Interviewer: We start from a 63-residue minibinder against a tyrosine specific protein phosphatases domain-containing protein.

The target is: MPIRPSYWPERGQPERTEPFTWIVEGVIAASWWPDPYVFDIFEEKRIKAVVNVCEFDNRKDVPKRFDYHFIHVPDFGVPTEQQIDRFLDIMDQHHAAKEPVVVHCVAGCGRTGQFIIAWCAKVGFIPKGTDPVQWIRARRKCCLETGAQIECAKRLTKKFRG

The starting binder is: SEAQEKAAELYERMIAHAEKTGSSELRKFANALRRAAATPGDEKVLLRSVEFFERMFKERFLQ

Co-folded model of the target and the binder:
């Protein structure tokens, strides 16, 4: 069946994003809010852990075979230092176990991008001298939706890359 | 298709409510449904996704 044409109602143009993107292949990814289609992608990509950084806890909808973590960040929000520290611990544990992780909010862009940058800076995936905003956007174009989130990402990179 | 029609109807309800309430989060969820419907795939998977988004809409935004 063909998909519905692009002339769906014009109320708020939909953001063009990929359902799933490896930020670092086989290690850490960003995704849309997972519905059944996106969960099928997680299976195909051999994801082991799901980190939800959105406003709503979706634990009851996440298959039990995934380790699930929830860090509540309001829409367009900037995470607190405590929320970042918790995320870094979660990632360090899964990475040590060679368990790929996907991070999501609703679109997998703003809130998600800040957490991913923090950890990638800490473990050395963002080279010194590289603009972290350009680095993550080269991998997933939609990352970091607001000026506050961009400034947060720069601050986190300075803190953890060094 | 029936799945596409159901997705479009739910999308309209979600967007209308998001505009009425000013909810940016609901608008993002409505756009997620549109993206799912625009993605090539099995109609049965889309129907399950529509049911998923409708339940979330009713539980989280219409209460």
């Amino acid at each position: 069946m063909p998909i519905r044409p692009s002339y769906w109602p014009e109320r708020g143009q939909p953001e063009r994003t990929e359902p799933f993107t490896w930020i670092v292949e086989g290690v850490i990814a960003a995704s849309w809010w997972p519905d059944p289609y996106v969960f099928d992608i997680f299976e195909e990509k051999r994801i082991k852990a799901v980190v939800n950084v959105c406003e709503f806890d979706n634990r009851k909808d996440v298959p039990k075979r995934f380790d699930y973590h929830f860090i509540h960040v309001p829409d367009f929000g900037v995470p607190t230092e405590q929320q970042i520290d918790r995320f870094l611990d979660i990632m360090d544990q899964h990475h040590a176990a060679k368990e790929p992780v996907v991070v999501h909010c609703v679109a997998g862009c703003g809130r998600t991008g800040q957490f991913i940058i923090a950890w990638c800076a800490k473990v050395g995936f963002i080279p010194k001298g590289t603009d972290p905003v350009q680095w993550i956007r080269a991998r997933r174009k939609c990352c970091l939706e607001t000026g506050a989130q961009i400034e947060c990402a720069k601050r986190l990179t300075k803190k953890f890359r060094g | 298709s029936e799945a596409q029609e159901k997705a479009a109807e739910l999308y309209e309800r979600m967007i209308a409510h998001a505009e009425k309430t000013g909810s940016s989060e609901l608008r993002k969820f409505a756009n997620a449904l549109r993206r799912a419907a625009a993605t090539p795939g099995d109609e049965k998977v889309l129907l399950r996704s529509v049911e998923f988004f409708e339940r979330m809409f009713k539980e989280r935004f219409l209460q």

How does it sit?

Designer: Every structure and outcome here is computed, with no binding measurements behind it. The binder's helix 1 lies against target W8, P9 and R11. Helix 2 meets the loops carrying target W32, W33, F56, D75 and V106, while helix 3 covers target D35 and P36 and reaches K60 and D61. This is our first baseline, the running best against which each step is judged.

Interviewer: What does the mutation M56L do?

Designer: Binder M56, in helix 3, has no steady target contact. Leucine is predicted to be beneficial and joins the baseline. It packs against target W33, perhaps because its branched shape settles more readily on the ring. Binder E25 also gains contact with target E55, while binder E12 loses its salt bridge to target R11.

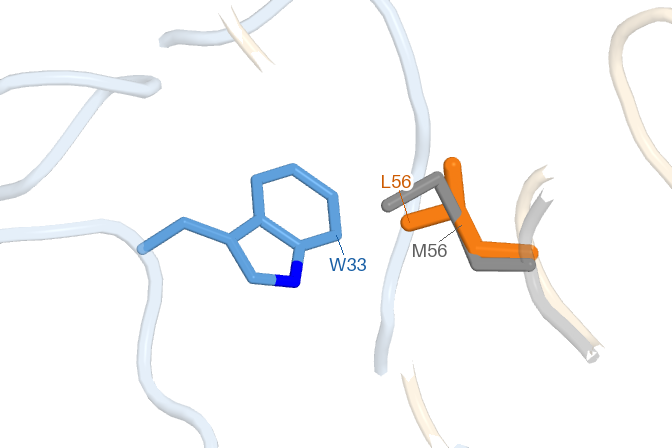
M56L beside target W33, with the old side chain gray, the new one orange and target residues blue. Only one of the repeated predictions is pictured each time, with dashes for its possible hydrogen bonds; only those that persist from model to model count as bonds in the text.

Interviewer: And K6H, in helix 1?

Designer: Binder K6 makes no lasting contact with the target. The mutation is predicted to be neutral, so lysine stays. Histidine finds no partner either.

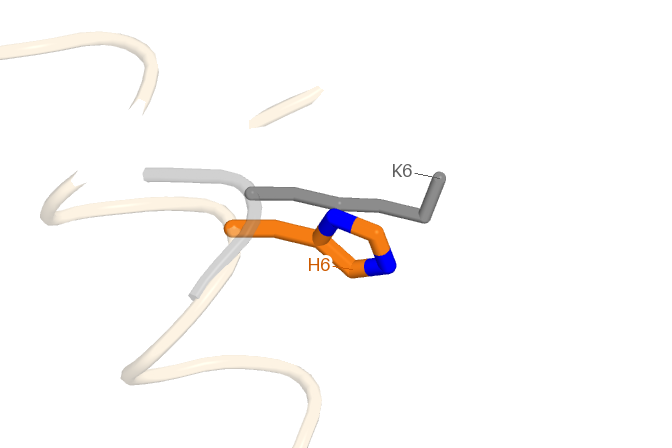
K6H, with no target residue close enough to draw.

Interviewer: What about reversing a charge with R35E?

Designer: Binder R35, in helix 2, rests on target W32 and A107. Predicted affinity falls. Glutamate loses A107 but keeps W32, forms a salt bridge with target R16 and hydrogen-bonds to target T17, so the contacts don't readily explain the decline.

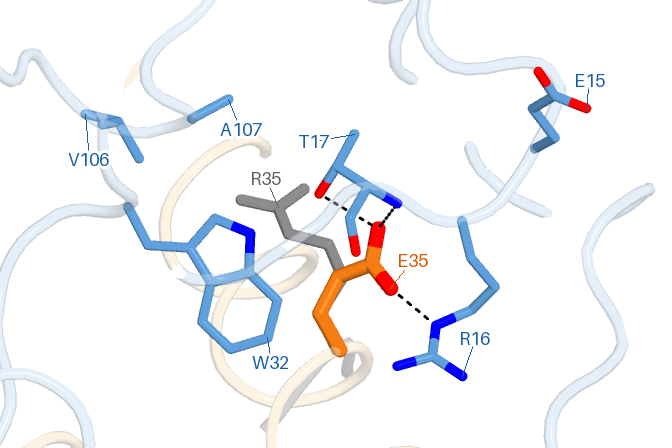
R35E with target R16, T17, W32 and A107.

Interviewer: How does F29Y fare?

Designer: Binder F29, in helix 2, nestles against target W33, F56 and V106. Tyrosine is predicted to be strongly deleterious, and the binder can no longer be placed reliably. The added hydroxyl may be hard to accommodate in that nonpolar patch.

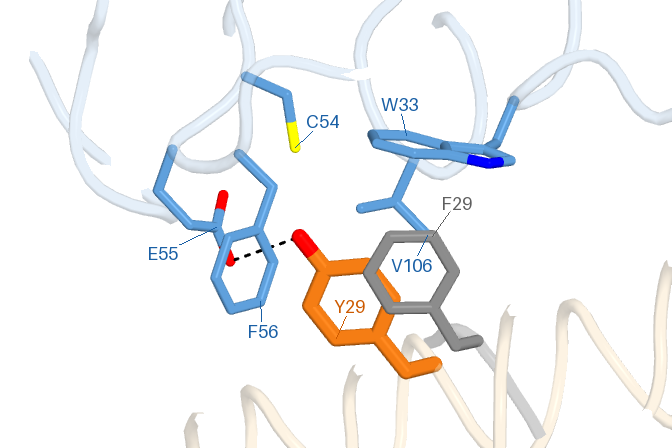
F29Y with target W33, F56 and V106.

Interviewer: And T39N?

Designer: Binder T39, at the end of helix 2, leans on target Y37. Asparagine lowers predicted affinity. It only grazes target W32 and Y37, suggesting that its polar amide packs less well than threonine.

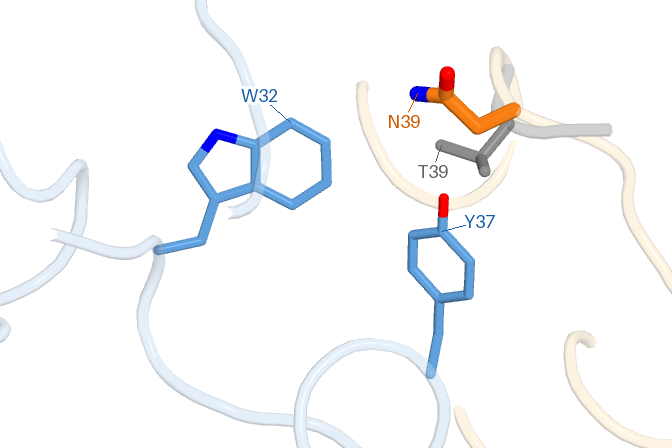
T39N with target W32 and Y37.

Interviewer: What happens with R34W?

Designer: Binder R34, in helix 2, lies against target W8. This step is predicted to be deleterious. Tryptophan keeps that contact and adds target Q13 and P14, with a hydrogen bond to Q13. Elsewhere, binder R55 approaches the like-charged target K60, but the cause remains unclear.

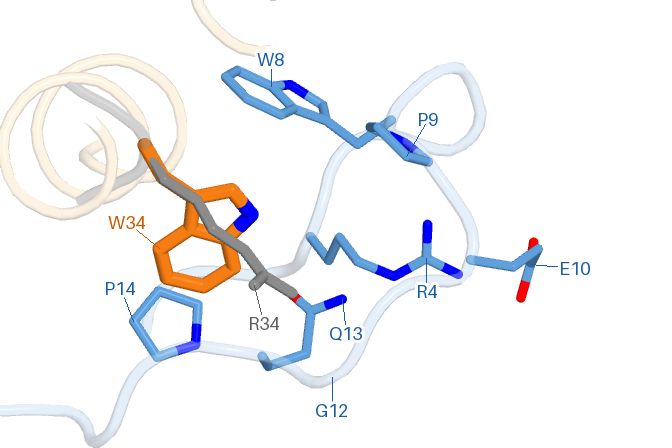
R34W with target W8, Q13 and P14.

Interviewer: Back at position 29, what about F29V?

Designer: This removes the binder's ring from target W33, F56 and V106. Predicted affinity falls sharply, and no trustworthy arrangement emerges. Valine is hydrophobic but probably too short to fill the space.

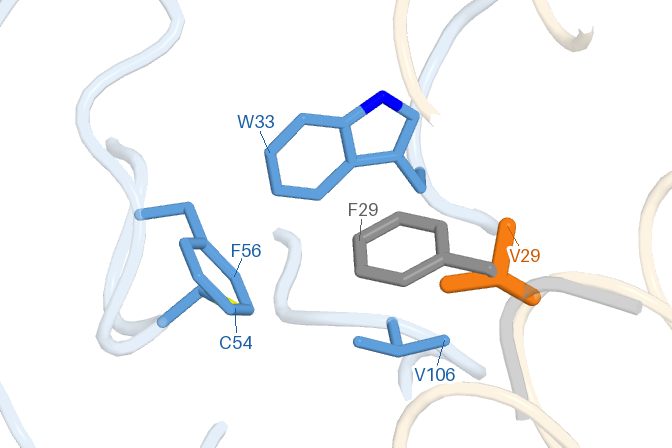
F29V with target W33, C54, F56 and V106.

Interviewer: And A32V?

Designer: Binder A32, in helix 2, just brushes target V106. Predicted affinity rises, and valine joins L56 in the baseline. It packs on target W32 and V106, its extra methyl groups likely filling a gap. Binder A36 also reaches target W32, while binder S49 stops packing on target D35.

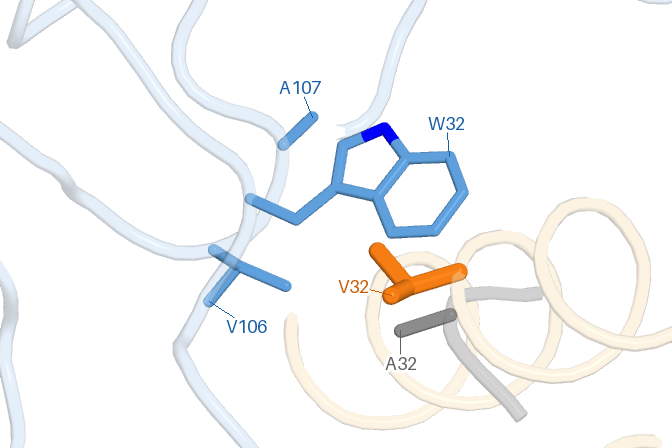
A32V with target W32, V106 and A107.

Interviewer: What does F52V do?

Designer: Binder F52, in helix 3, spans target W33, P34, D35, P36 and D61. The mutation is predicted to be deleterious. Of those partners valine keeps only P36, so the ring's breadth seems to matter.

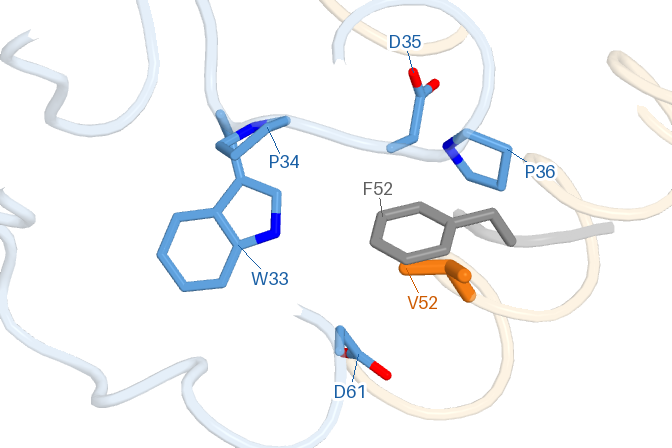
F52V with target W33, P34, D35, P36 and D61.

Interviewer: And F52K?

Designer: It replaces the same broadly packed ring, and predicted affinity again falls. Lysine touches target P36 and forms a salt bridge with target D61, which apparently cannot make up for the lost aromatic surface.

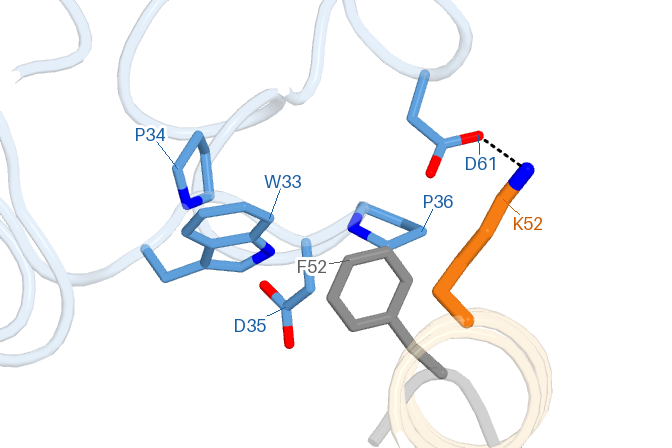
F52K with target W33, P34, D35, P36 and D61.

Interviewer: Further along helix 3, what about E59F?

Designer: Binder E59 forms a salt bridge with target K60. Predicted affinity drops steeply. Phenylalanine finds no steady partner. Losing the charge pair probably contributes, though it may not explain so large an effect.

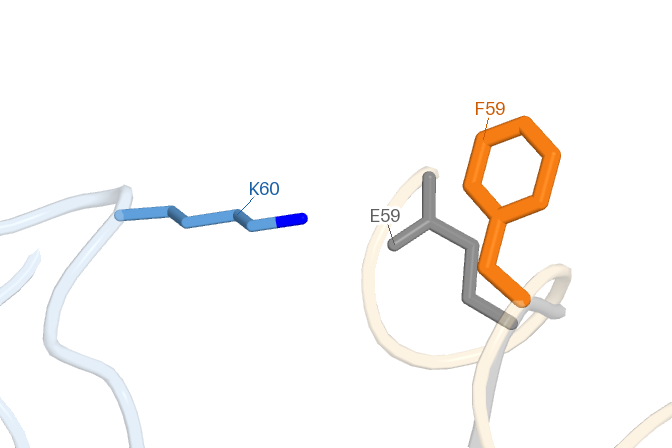
E59F with target K60.

Interviewer: How does E25D fare?

Designer: Binder E25, in helix 2, packs on target F56, D75 and V106 and pairs with target R111, close to the target's acidic E55 and D75. Aspartate is predicted to be deleterious. It keeps those contacts and adds a backbone hydrogen bond to D75, so they offer no clear explanation.

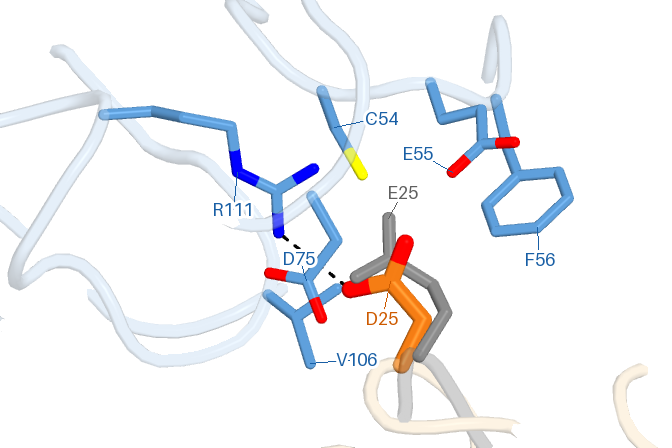
E25D with target E55, F56, D75, V106 and R111.

Interviewer: And K28Y?

Designer: Binder K28, in helix 2, lies against target D75, F76 and V106, with salt bridges to target D75 and E145. Tyrosine brings a large fall in predicted affinity and leaves the binder's placement uncertain. A bulky, uncharged ring presumably cannot stand in for a flexible cation between those acids.

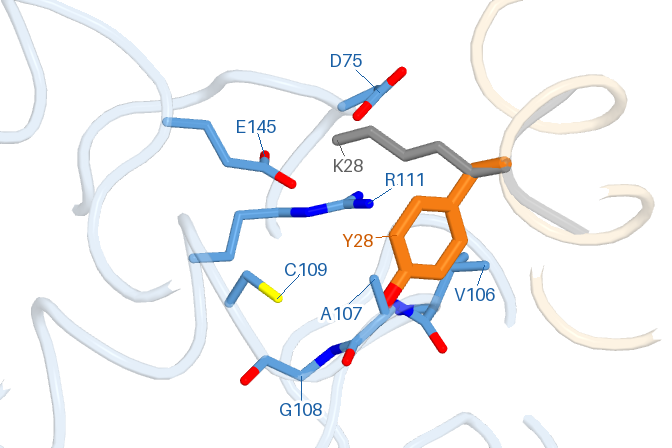
K28Y, overlaid on the baseline pose, with target D75, V106, R111 and E145.

Interviewer: What about F29D?

Designer: The baseline still has F29 against target W33, F56 and V106. Aspartate is predicted to be strongly deleterious, with no dependable placement. Burying a charge there is likely costly. Together with tyrosine and valine, this suggests that both size and nonpolar character matter.

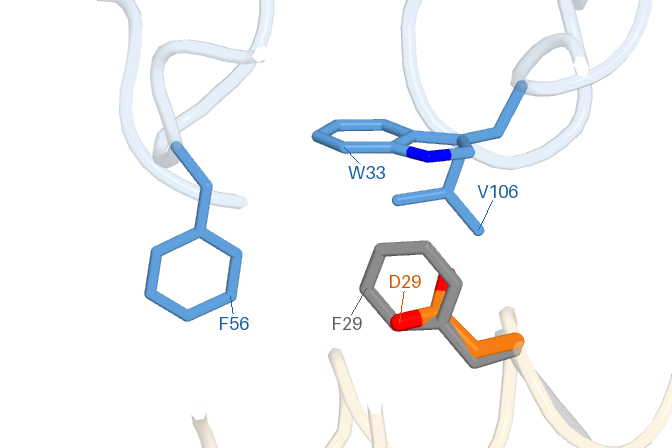
F29D, overlaid on the baseline pose, with target W33, F56 and V106.

Interviewer: In helix 1, what does E5L do?

Designer: Binder E5 only skims target R4. Predicted affinity is about unchanged, and the baseline stands. Leucine packs on target I3, binder Y11 hydrogen-bonds to the backbone of target P9, and binder I15 and E19 engage target R11, all without evident benefit.

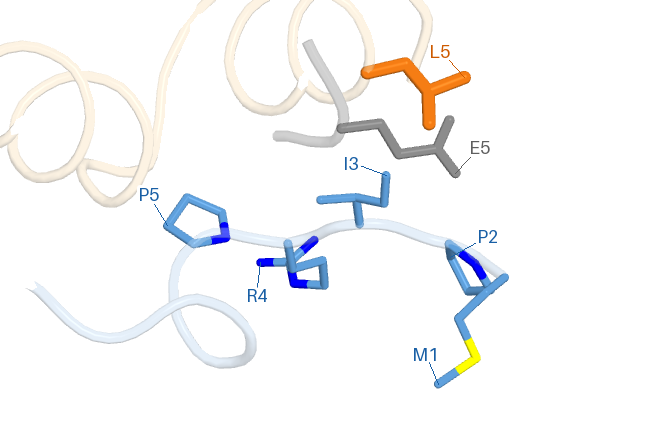
E5L with target I3 and R4.

Interviewer: And R35Y?

Designer: In the current baseline, binder R35 rests on target W32. Tyrosine is predicted to be neutral, so arginine stays. The ring packs on target R16 and W32, and the residue hydrogen-bonds to the backbone of target P14. A positive charge thus seems dispensable here, although glutamate is disfavored.

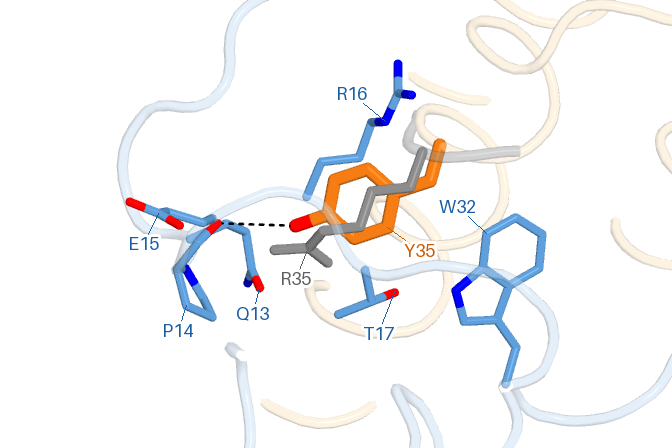
R35Y with target P14, R16 and W32.

Interviewer: What happens with F53N?

Designer: Binder F53, in helix 3, sits against target D35. Predicted affinity falls. Asparagine hardly reaches that residue, and binder F52 loses contact with target P34, so F53 may also support its neighbor.

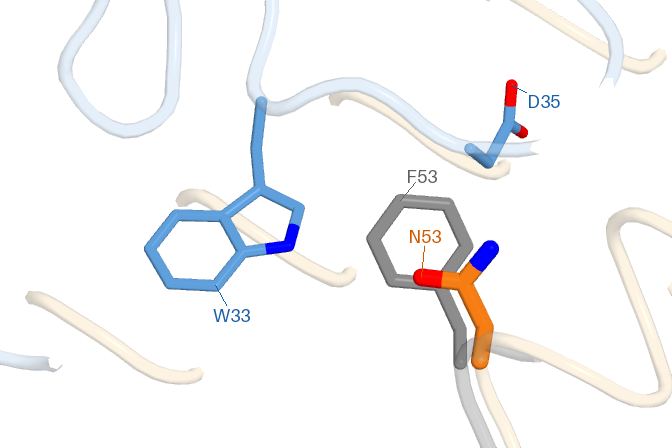
F53N with target W33 and D35.

Interviewer: And E5Q?

Designer: Binder E5 has just its glancing contact with target R4. This step is predicted to be neutral and isn't carried forward. Glutamine makes no steady contact, consistent with a tolerant position at the edge.

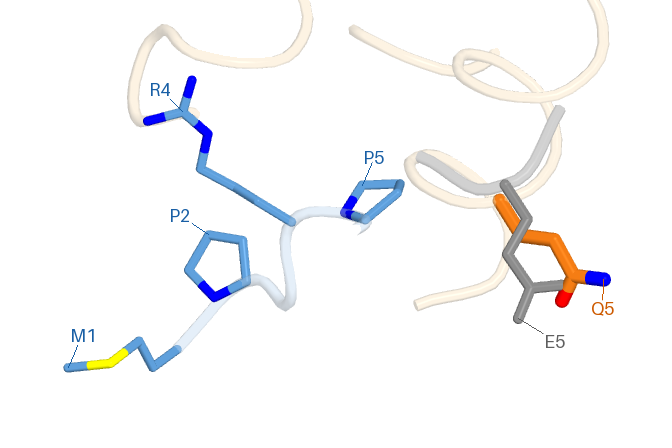
E5Q with target M1, P2, R4 and P5.

Interviewer: What about P40Y?

Designer: Binder P40, in the loop between helices 2 and 3, has no stable target partner. Predicted affinity rises sharply, and tyrosine enters the baseline. It packs on target W32, D35 and Y37 and hydrogen-bonds to W32 and D35. A ring with a polar tip plausibly suits this mixed aromatic and acidic surface, and removing proline may also relax the loop. Binder Q4, E9 and E12 gain contacts with target W8, I3 and Y7 respectively, while binder A36 loses target W32.

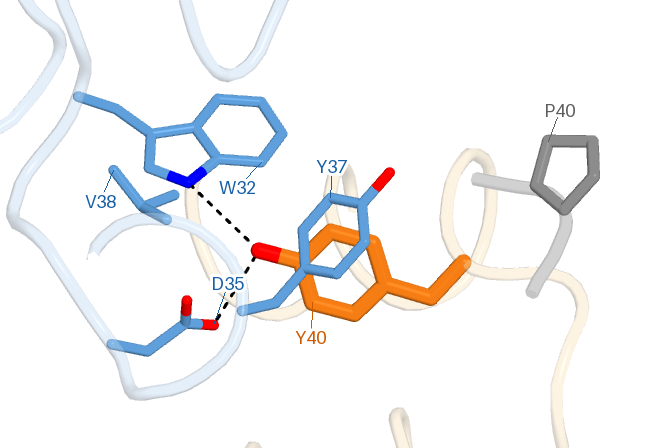
P40Y with target W32, D35, Y37 and V38.

Interviewer: Which design ranks best overall?

Designer: The one combining M56L, A32V and P40Y. Its predicted affinity is far above the start's, and its interface is modelled with confidence.

Its sequence is: SEAQEKAAELYERMIAHAEKTGSSELRKFANVLRRAAATYGDEKVLLRSVEFFERLFKERFLQ

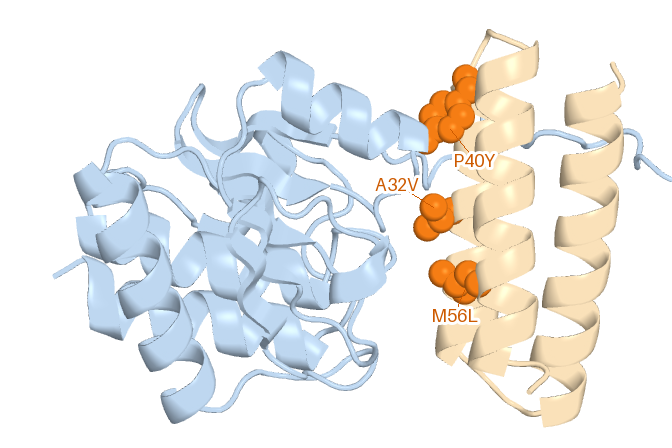
The final complex, with the target pale blue, the binder pale orange and binder V32, Y40 and L56 as orange spheres.

Interviewer: So what does this target want from a binder?

Designer: The predictions favor a closely fitted hydrophobic center: binder F29 against target W33, F56 and V106, a small branched V32 against target W32 and V106, and L56 against target W33. Beside it, they favor broad rings at binder positions 52 and 53, along the target stretch from W33 to P36, and a tyrosine at 40 that both packs and hydrogen-bonds.

Around that center, they favor matched charges: binder K28 with target D75 and E145, binder E25 with target R111, and binder E59 with target K60. Helix 1 and binder R34 cover target W8. Binder positions 5 and 6 tolerate the mutations tried, and 35 accepts arginine or tyrosine.

They disfavor shrinking F29 or making it polar, trading K28 or E59 for aromatics, and removing the rings at 52 or 53. E25D, R34W, R35E and T39N are also best avoided, and the first three show that an added hydrogen bond or salt bridge need not raise predicted affinity.